The target is a transposase IS200-like domain-containing protein from a marine sediment metagenome, and the sequence used here may be just one domain of it.

Target sequence: MPRQKRKLGISKIYHIIARGNERKDIFLDDEDKNKFIQIITNKKKKNEYTLYAYCLMNNHLHLLLKEEEDNISRVMRRINTAYAYYFNKKYNRIGHVFQNRFRSEPVENDRYLISLVRYIHNNPVKAAT

The binding site spans two neighbouring surfaces of the target. Strands contribute Ile13, His15, Thr50 to Cys55, His62 and Leu64, while a helix and its flanking loops contribute residues from Val107 to His121, including Asp110, Leu113, Leu116 and Val117. The design is a helical minibinder of 71 residues.

Starting sequence: MSEKVRILLASLLIENDGAQVKKNADENLGKFTKEEKEKAKEVIKLMEKEGYISKRKAEKMKKVVDSLKQQ

Here is the predicted structure of the unmutated complex.
Amino acid sequence: MPRQKRKLGISKIYHIIARGNERKDIFLDDEDKNKFIQIITNKKKKNEYTLYAYCLMNNHLHLLLKEEEDNISRVMRRINTAYAYYFNKKYNRIGHVFQNRFRSEPVENDRYLISLVRYIHNNPVKAAT
Amino acid sequence: MSEKVRILLASLLIENDGAQVKKNADENLGKFTKEEKEKAKEVIKLMEKEGYISKRKAEKMKKVVDSLKQQ
């Protein structure tokens, strides 16, 4: 069993939330967001993981991923490292961009959907449309 | 409800771009039966009725469901 995950799901489909260190912005312009999208869609192999959805906010992000041949902790470490290198180079920074731990919730049952809806409802930015 | 419909609904709730949800669903979830589409829209309607999503959000989500490849 992977030892780096907060929760282990039978379905291997996870809602992932990663956040900027100290709630700082991780995307300052559209170029930054596009770079992150390029990183998450540029897989080593087609079956490494499956990306179903993403949402990029200024200081955090959401992913809906299926773990395939690589575990989500390794996937997220690679993605975050690549993006941090880009971000630090562009803005002449050093150090961590993301919090060390990401939140993951298994997407195993209909109760997860209720939890997700309640989360979005309590986040005004996500509820605004 | 099936895992496939659950993933679709989660995608629609997380993602702001309906065209991207459609693209990802077509590539990774395959075709949806009429019954699966009807179930998804039923759940979206319930979320709207219960006040969890706006009418506008519910309509956008239902349009994406209608656009998905069908068996």

All structures and binding effects described here are computed predictions, not experimental measurements.

## Variant 1: M47F

Binder Met47, in helix 3, rests against target Val117. Swapping it for phenylalanine is predicted to improve binding, and the variant becomes the current lead. Phe47 keeps the Val117 contact, and binder Tyr52 now hydrogen-bonds to target Arg118 and touches His121, although binder Gln20 leaves target Tyr54. The rigid ring may seat this part of the binder more firmly on the target's hydrophobic helix face.

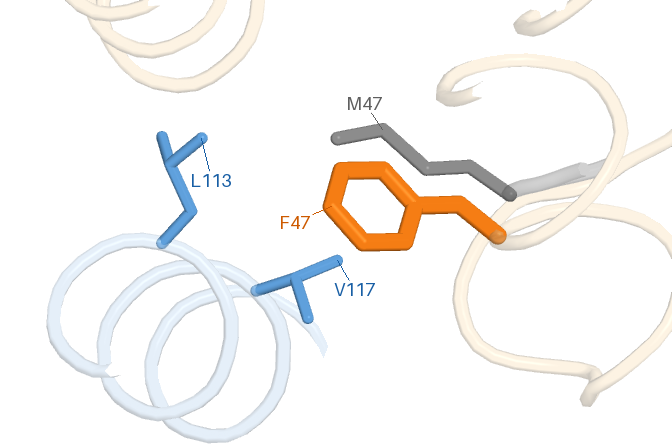
M47F, with the old side chain in gray, the new one in orange, and target Leu113 and Val117 in blue. In every panel, a dashed line is a polar contact in that particular model; the text follows the consensus of the predictions, so the two can differ.

## Variant 2: N24L and E42K

Binder Asn24, in helix 2, touches target Tyr52 and hydrogen-bonds to its backbone, whereas binder Glu42, in helix 3, has no lasting target contact. With leucine and lysine in their respective places, the modelled interaction gets stronger, and both swaps are carried forward. Leu24 lies against target Tyr52 and Tyr54, and binder Gln20 returns to Tyr54 with a hydrogen bond. Lys42 stays off the interface. Nonpolar packing against the tyrosines is a plausible cause, but neither swap is tested alone.

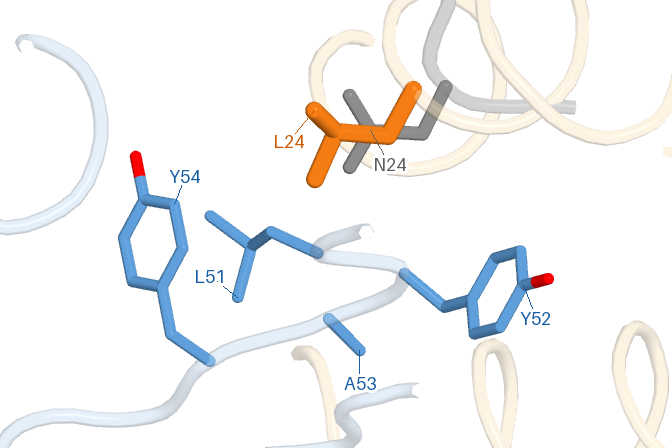
N24L beside target Leu51, Tyr52, Ala53 and Tyr54.

## Variant 3: R6T

Threonine replaces binder Arg6 in helix 1. The arginine lies along target Val107, Glu108, Asn109 and Leu113, hydrogen-bonds to the Glu108 backbone and forms a salt bridge with Asp110. Predicted binding is reduced, so the current lead stands. Thr6 reaches only Leu113, and binder Met1 loses its hold on target Asp110 and Leu113. A short, neutral side chain probably cannot replace arginine's reach and charge.

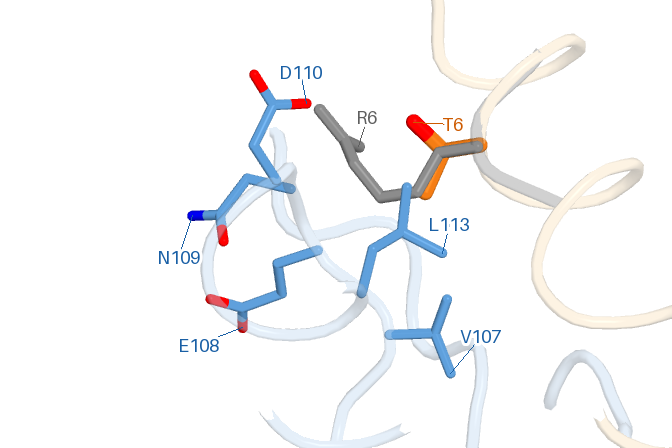
R6T with target Val107 to Asp110 and Leu113.

## Variant 4: I14P and F47W

Proline replaces binder Ile14, which meets target His15, Leu64 and Leu116 from the end of helix 1, and tryptophan replaces binder Phe47 on target Val117. The pair is predicted to be severely damaging and is dropped. Pro14 touches target Cys55 and His62 instead of the former partners, while Trp47 covers Leu113 as well as Val117. Proline may distort the helix and tryptophan may be too bulky, but their effects cannot be separated.

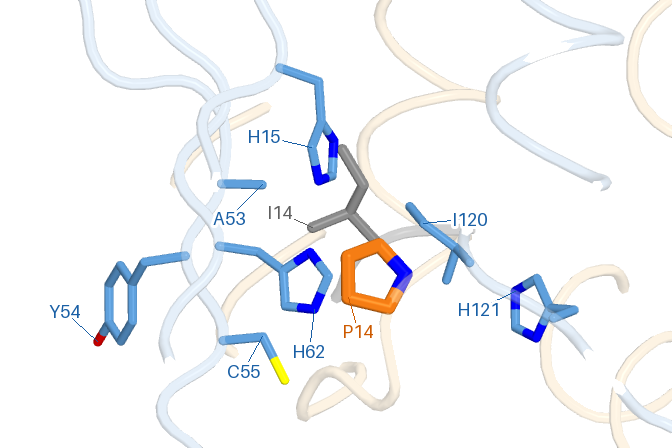
I14P among target His15, Ala53, Tyr54, Cys55, His62, Ile120 and His121.

## Variant 5: N28R

Binder Asn28, in helix 2, contacts target Thr50 and Tyr52 and hydrogen-bonds to the Leu51 backbone. Arginine here is predicted to impair binding and is not retained. Arg28 preserves all of these interactions, and binder Ala10 adds a contact with target Leu64, so the contacts do not explain the decline.

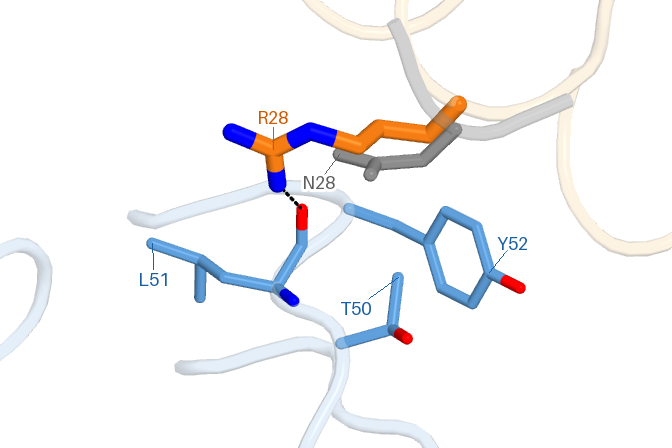
N28R next to target Thr50, Leu51 and Tyr52.

## Variant 6: F47N

Asparagine takes the place of binder Phe47, whose ring sits on target Val117. The modelled interaction gets much weaker, and phenylalanine stays. No reliable bound arrangement emerges, so new contacts cannot be assigned. A small polar amide is presumably a poor cover for this hydrophobic patch.

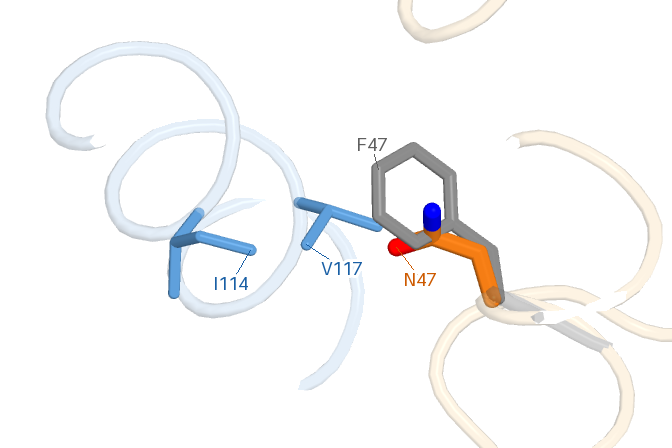
F47N, overlaid on the current lead's pose, with target Ile114 and Val117.

## Variant 7: F47Q

Binder Phe47, the partner of target Val117, is next exchanged for glutamine. This is predicted to diminish binding, leaving the current lead in place. Gln47 only grazes Val117, and hydrogen bonds disappear between binder Arg6, Gly51 and Tyr52 and target Glu108, His121 and Arg118, respectively. These losses suggest that nonpolar packing at position 47 helps align polar contacts elsewhere.

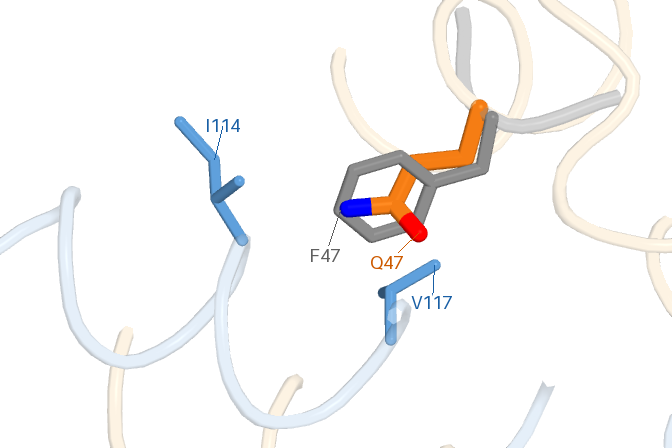
F47Q facing target Ile114 and Val117.

## Variant 8: I7F

Binder Ile7, in helix 1, nestles against target Ile13 and Tyr52. With phenylalanine there, predicted binding is sharply reduced, and the swap is discarded. The binder can no longer be placed on the target with confidence. Since both side chains are hydrophobic, shape is the likely problem: the ring may not fit a space that suits isoleucine.

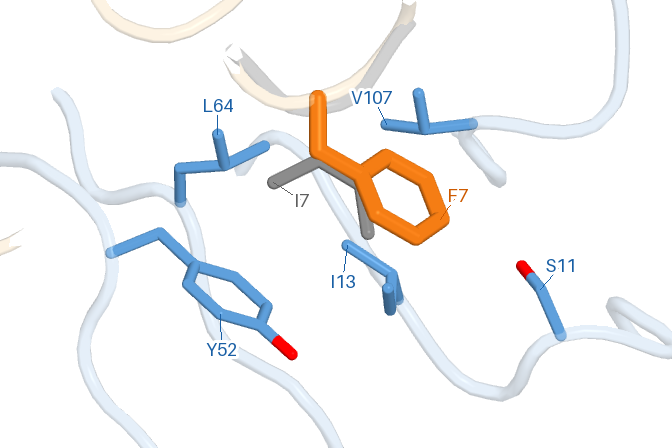
I7F with target Ser11, Ile13, Tyr52, Leu64 and Val107.

## Variant 9: L29Y

Tyrosine replaces binder Leu29, a helix 2 residue that leans on target Tyr52. The swap is predicted to be damaging and is not kept. Tyr29 still touches the same residue, and binder Ile7 gains a contact with target Val107. These contacts offer no clear reason for the result.

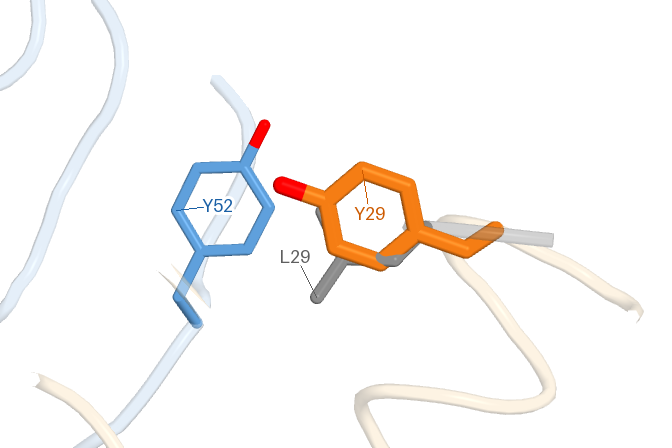
L29Y alongside target Tyr52.

## Variant 10: F47E

Glutamate is substituted for binder Phe47 opposite target Val117. It is predicted to impair binding greatly, so the current lead is unaltered. The bound position is too uncertain for contacts to be described. Burying a negative charge against a nonpolar surface is probably costly, consistent with the results for the polar amides at this position.

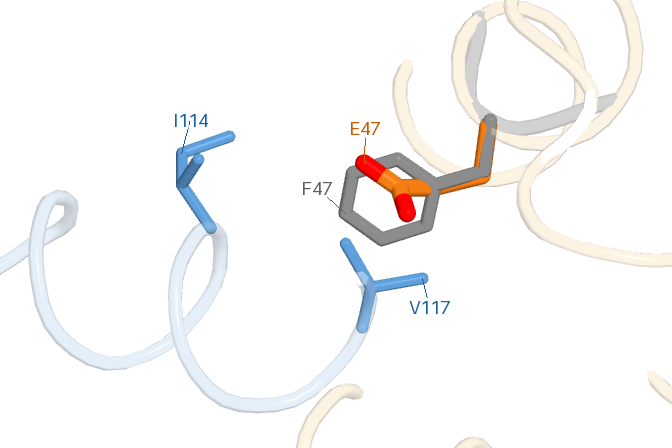
F47E, superimposed on the current lead's pose, near target Ile114 and Val117.

## Variant 11: L13F and F47L

Binder Leu13, which contacts target Leu116 and Val117 from helix 1, becomes phenylalanine, while binder Phe47, also on Val117, becomes leucine. The modelled interaction gets weaker, and neither swap is adopted. Phe13 keeps both partners and adds target Leu113, but Leu47 scarcely reaches Val117, and binder Gly51 and Tyr52 lose their contacts with target His121. The smaller side chain at position 47 may be responsible, although a penalty from Phe13 cannot be excluded.

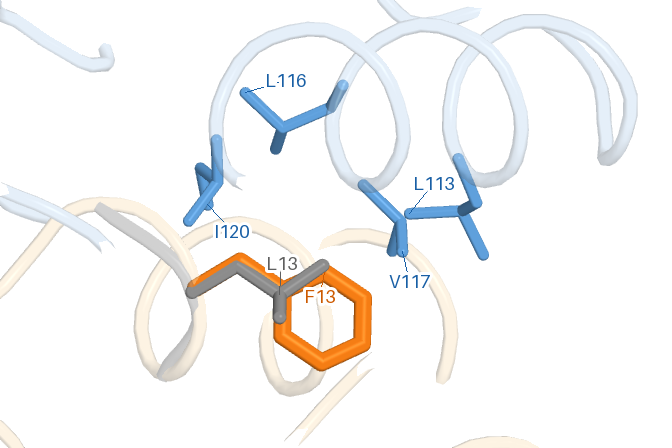
L13F against target Leu113, Leu116, Val117 and Ile120.

## Variant 12: E15S

Binder Glu15, in the loop after helix 1, hydrogen-bonds to the backbone of target Tyr54. Serine in its place is predicted to boost binding substantially, making this variant the current lead. Ser15 merely brushes target Ala53 and Tyr54. The glutamate's hydrogen bond is gone, as is one from binder Gln20 to Tyr54, so the contacts do not account for the gain. One possibility is that crowding a charged glutamate against the strand, away from water, costs more than its hydrogen bond returns.

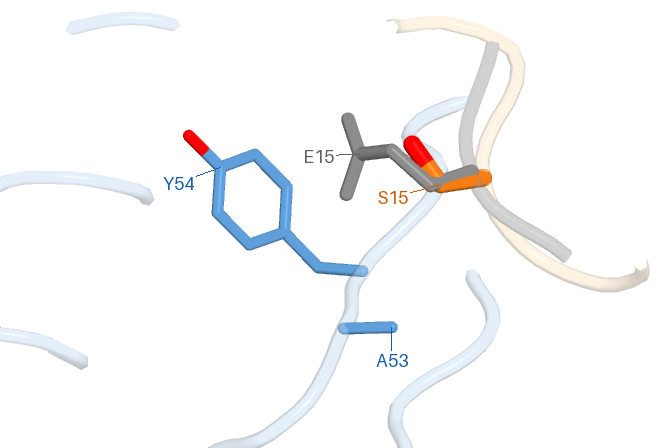
E15S beside target Ala53 and Tyr54.

## Variant 13: I14M

Methionine replaces binder Ile14 against target His15, Leu64 and Leu116. Predicted binding is essentially unchanged, and isoleucine is retained. Met14 keeps His15 and Leu64 and trades Leu116 for target Ala53, Tyr54, His62 and Leu63. Among other shifts, binder Ser11 gains a hydrogen bond to the target Tyr52 backbone, while the binder's own Tyr52 loses its bond to target Arg118. The gains and losses appear to cancel.

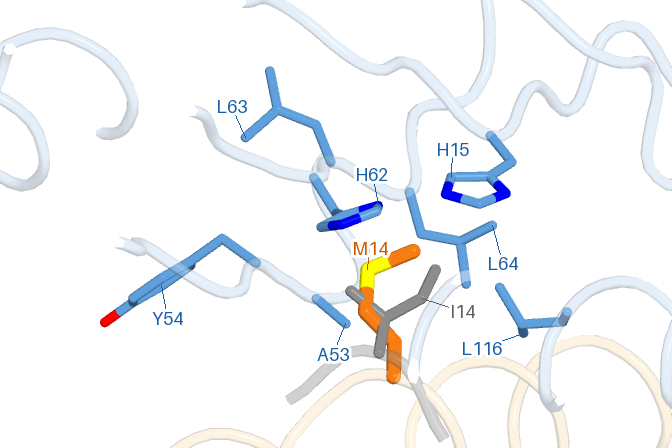
I14M among target His15, Ala53, Tyr54, His62 to Leu64 and Leu116.

## Variant 14: K57R

Binder Lys57, in helix 4, makes no persistent contact with the target. Arginine is predicted to be tolerated without a clear benefit, so the current lead stands. Arg57 makes only glancing contact with target Ile120. A swap that conserves charge at the edge of the interface probably alters too little to matter.

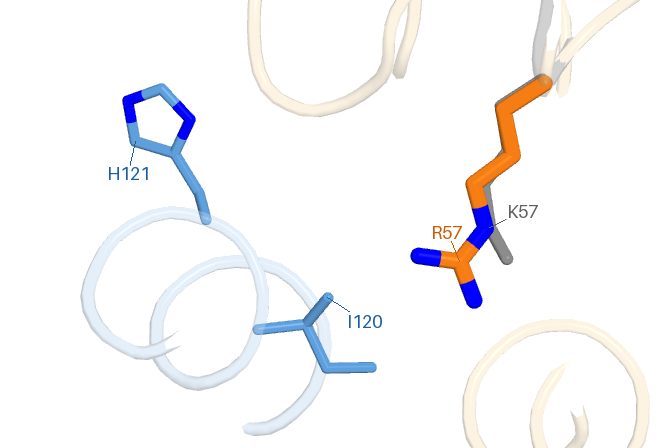
K57R near target Ile120 and His121.

## Variant 15: R6Y

Tyrosine replaces binder Arg6, which runs along target Val107 to Asn109 and Leu113 and pairs with Asp110. The swap is predicted to diminish binding and is set aside. Tyr6 touches Asn109, Asp110 and Leu113, but lacks the salt bridge and the hydrogen bond to the Glu108 backbone. Together with R6T, this suggests that bulk alone cannot stand in for arginine's charged, hydrogen-bonding tip.

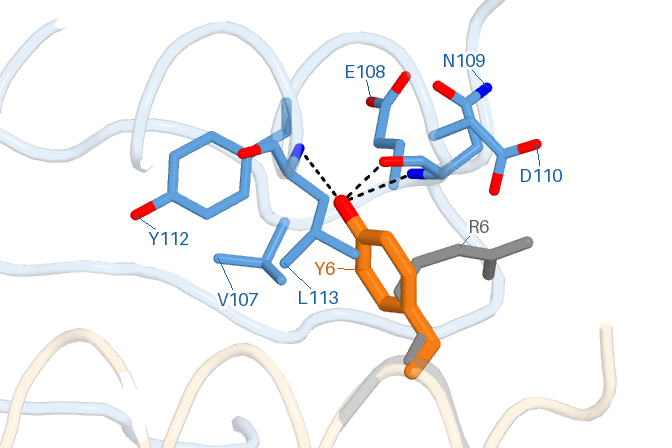
R6Y with target Val107 to Asp110, Tyr112 and Leu113.

## Variant 16: N28S

Binder Asn28, which touches target Thr50 and Tyr52 and bonds to the Leu51 backbone, is shortened to serine. The modelled interaction stays about as strong, and the current lead keeps asparagine. Ser28 retains only the Tyr52 contact. The hydrogen bond therefore seems dispensable, and the earlier penalty for arginine may reflect its size or charge.

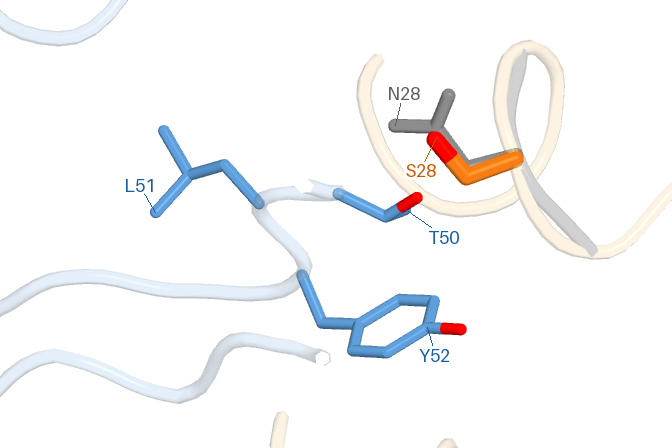
N28S opposite target Thr50, Leu51 and Tyr52.

## The final design

The best design overall is variant 12, which carries M47F, N24L, E42K and E15S. Its predicted binding is greatly improved over the starting design, and its interface is modelled with confidence.

Final sequence: MSEKVRILLASLLISNDGAQVKKLADENLGKFTKEEKEKAKKVIKLFEKEGYISKRKAEKMKKVVDSLKQQ

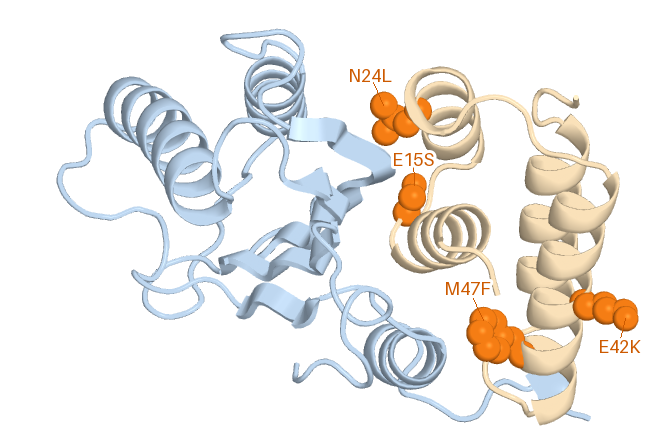
The whole final complex, with the target in pale blue, the binder in pale orange and the side chains that differ from the start as orange spheres.

## What this target wants from a binder

The predictions favor well-fitted hydrophobic side chains on both parts of the site, with a salt bridge at one edge. On the target helix, binder Leu9, Leu13 and Phe47 cover Leu113, Leu116 and Val117, and binder Tyr52 hydrogen-bonds to target Arg118. Phenylalanine fares best of the residues tried at position 47, where polar and acidic side chains are disfavored. Position 6 favors arginine, which reaches both target Asp110 and the Glu108 backbone, over threonine or tyrosine.

On the strands, the predictions favor aliphatic side chains. Binder Ile7 meets target Ile13 and Tyr52, isoleucine or methionine at position 14 meets target His15 and Leu64, and binder Leu24 and Leu29 flank target Tyr52, though the gain with Leu24 is seen only alongside Lys42. Small, neutral serine is strongly preferred to glutamate at binder position 15, and position 28 accepts asparagine or serine.

The models argue against aromatic rings at binder positions 7 and 29, against arginine at 28 and, less certainly, against proline at 14. Extra contacts or hydrogen bonds do not by themselves improve predicted binding, which appears to depend more on matching each side chain's size and polarity to the surface it faces.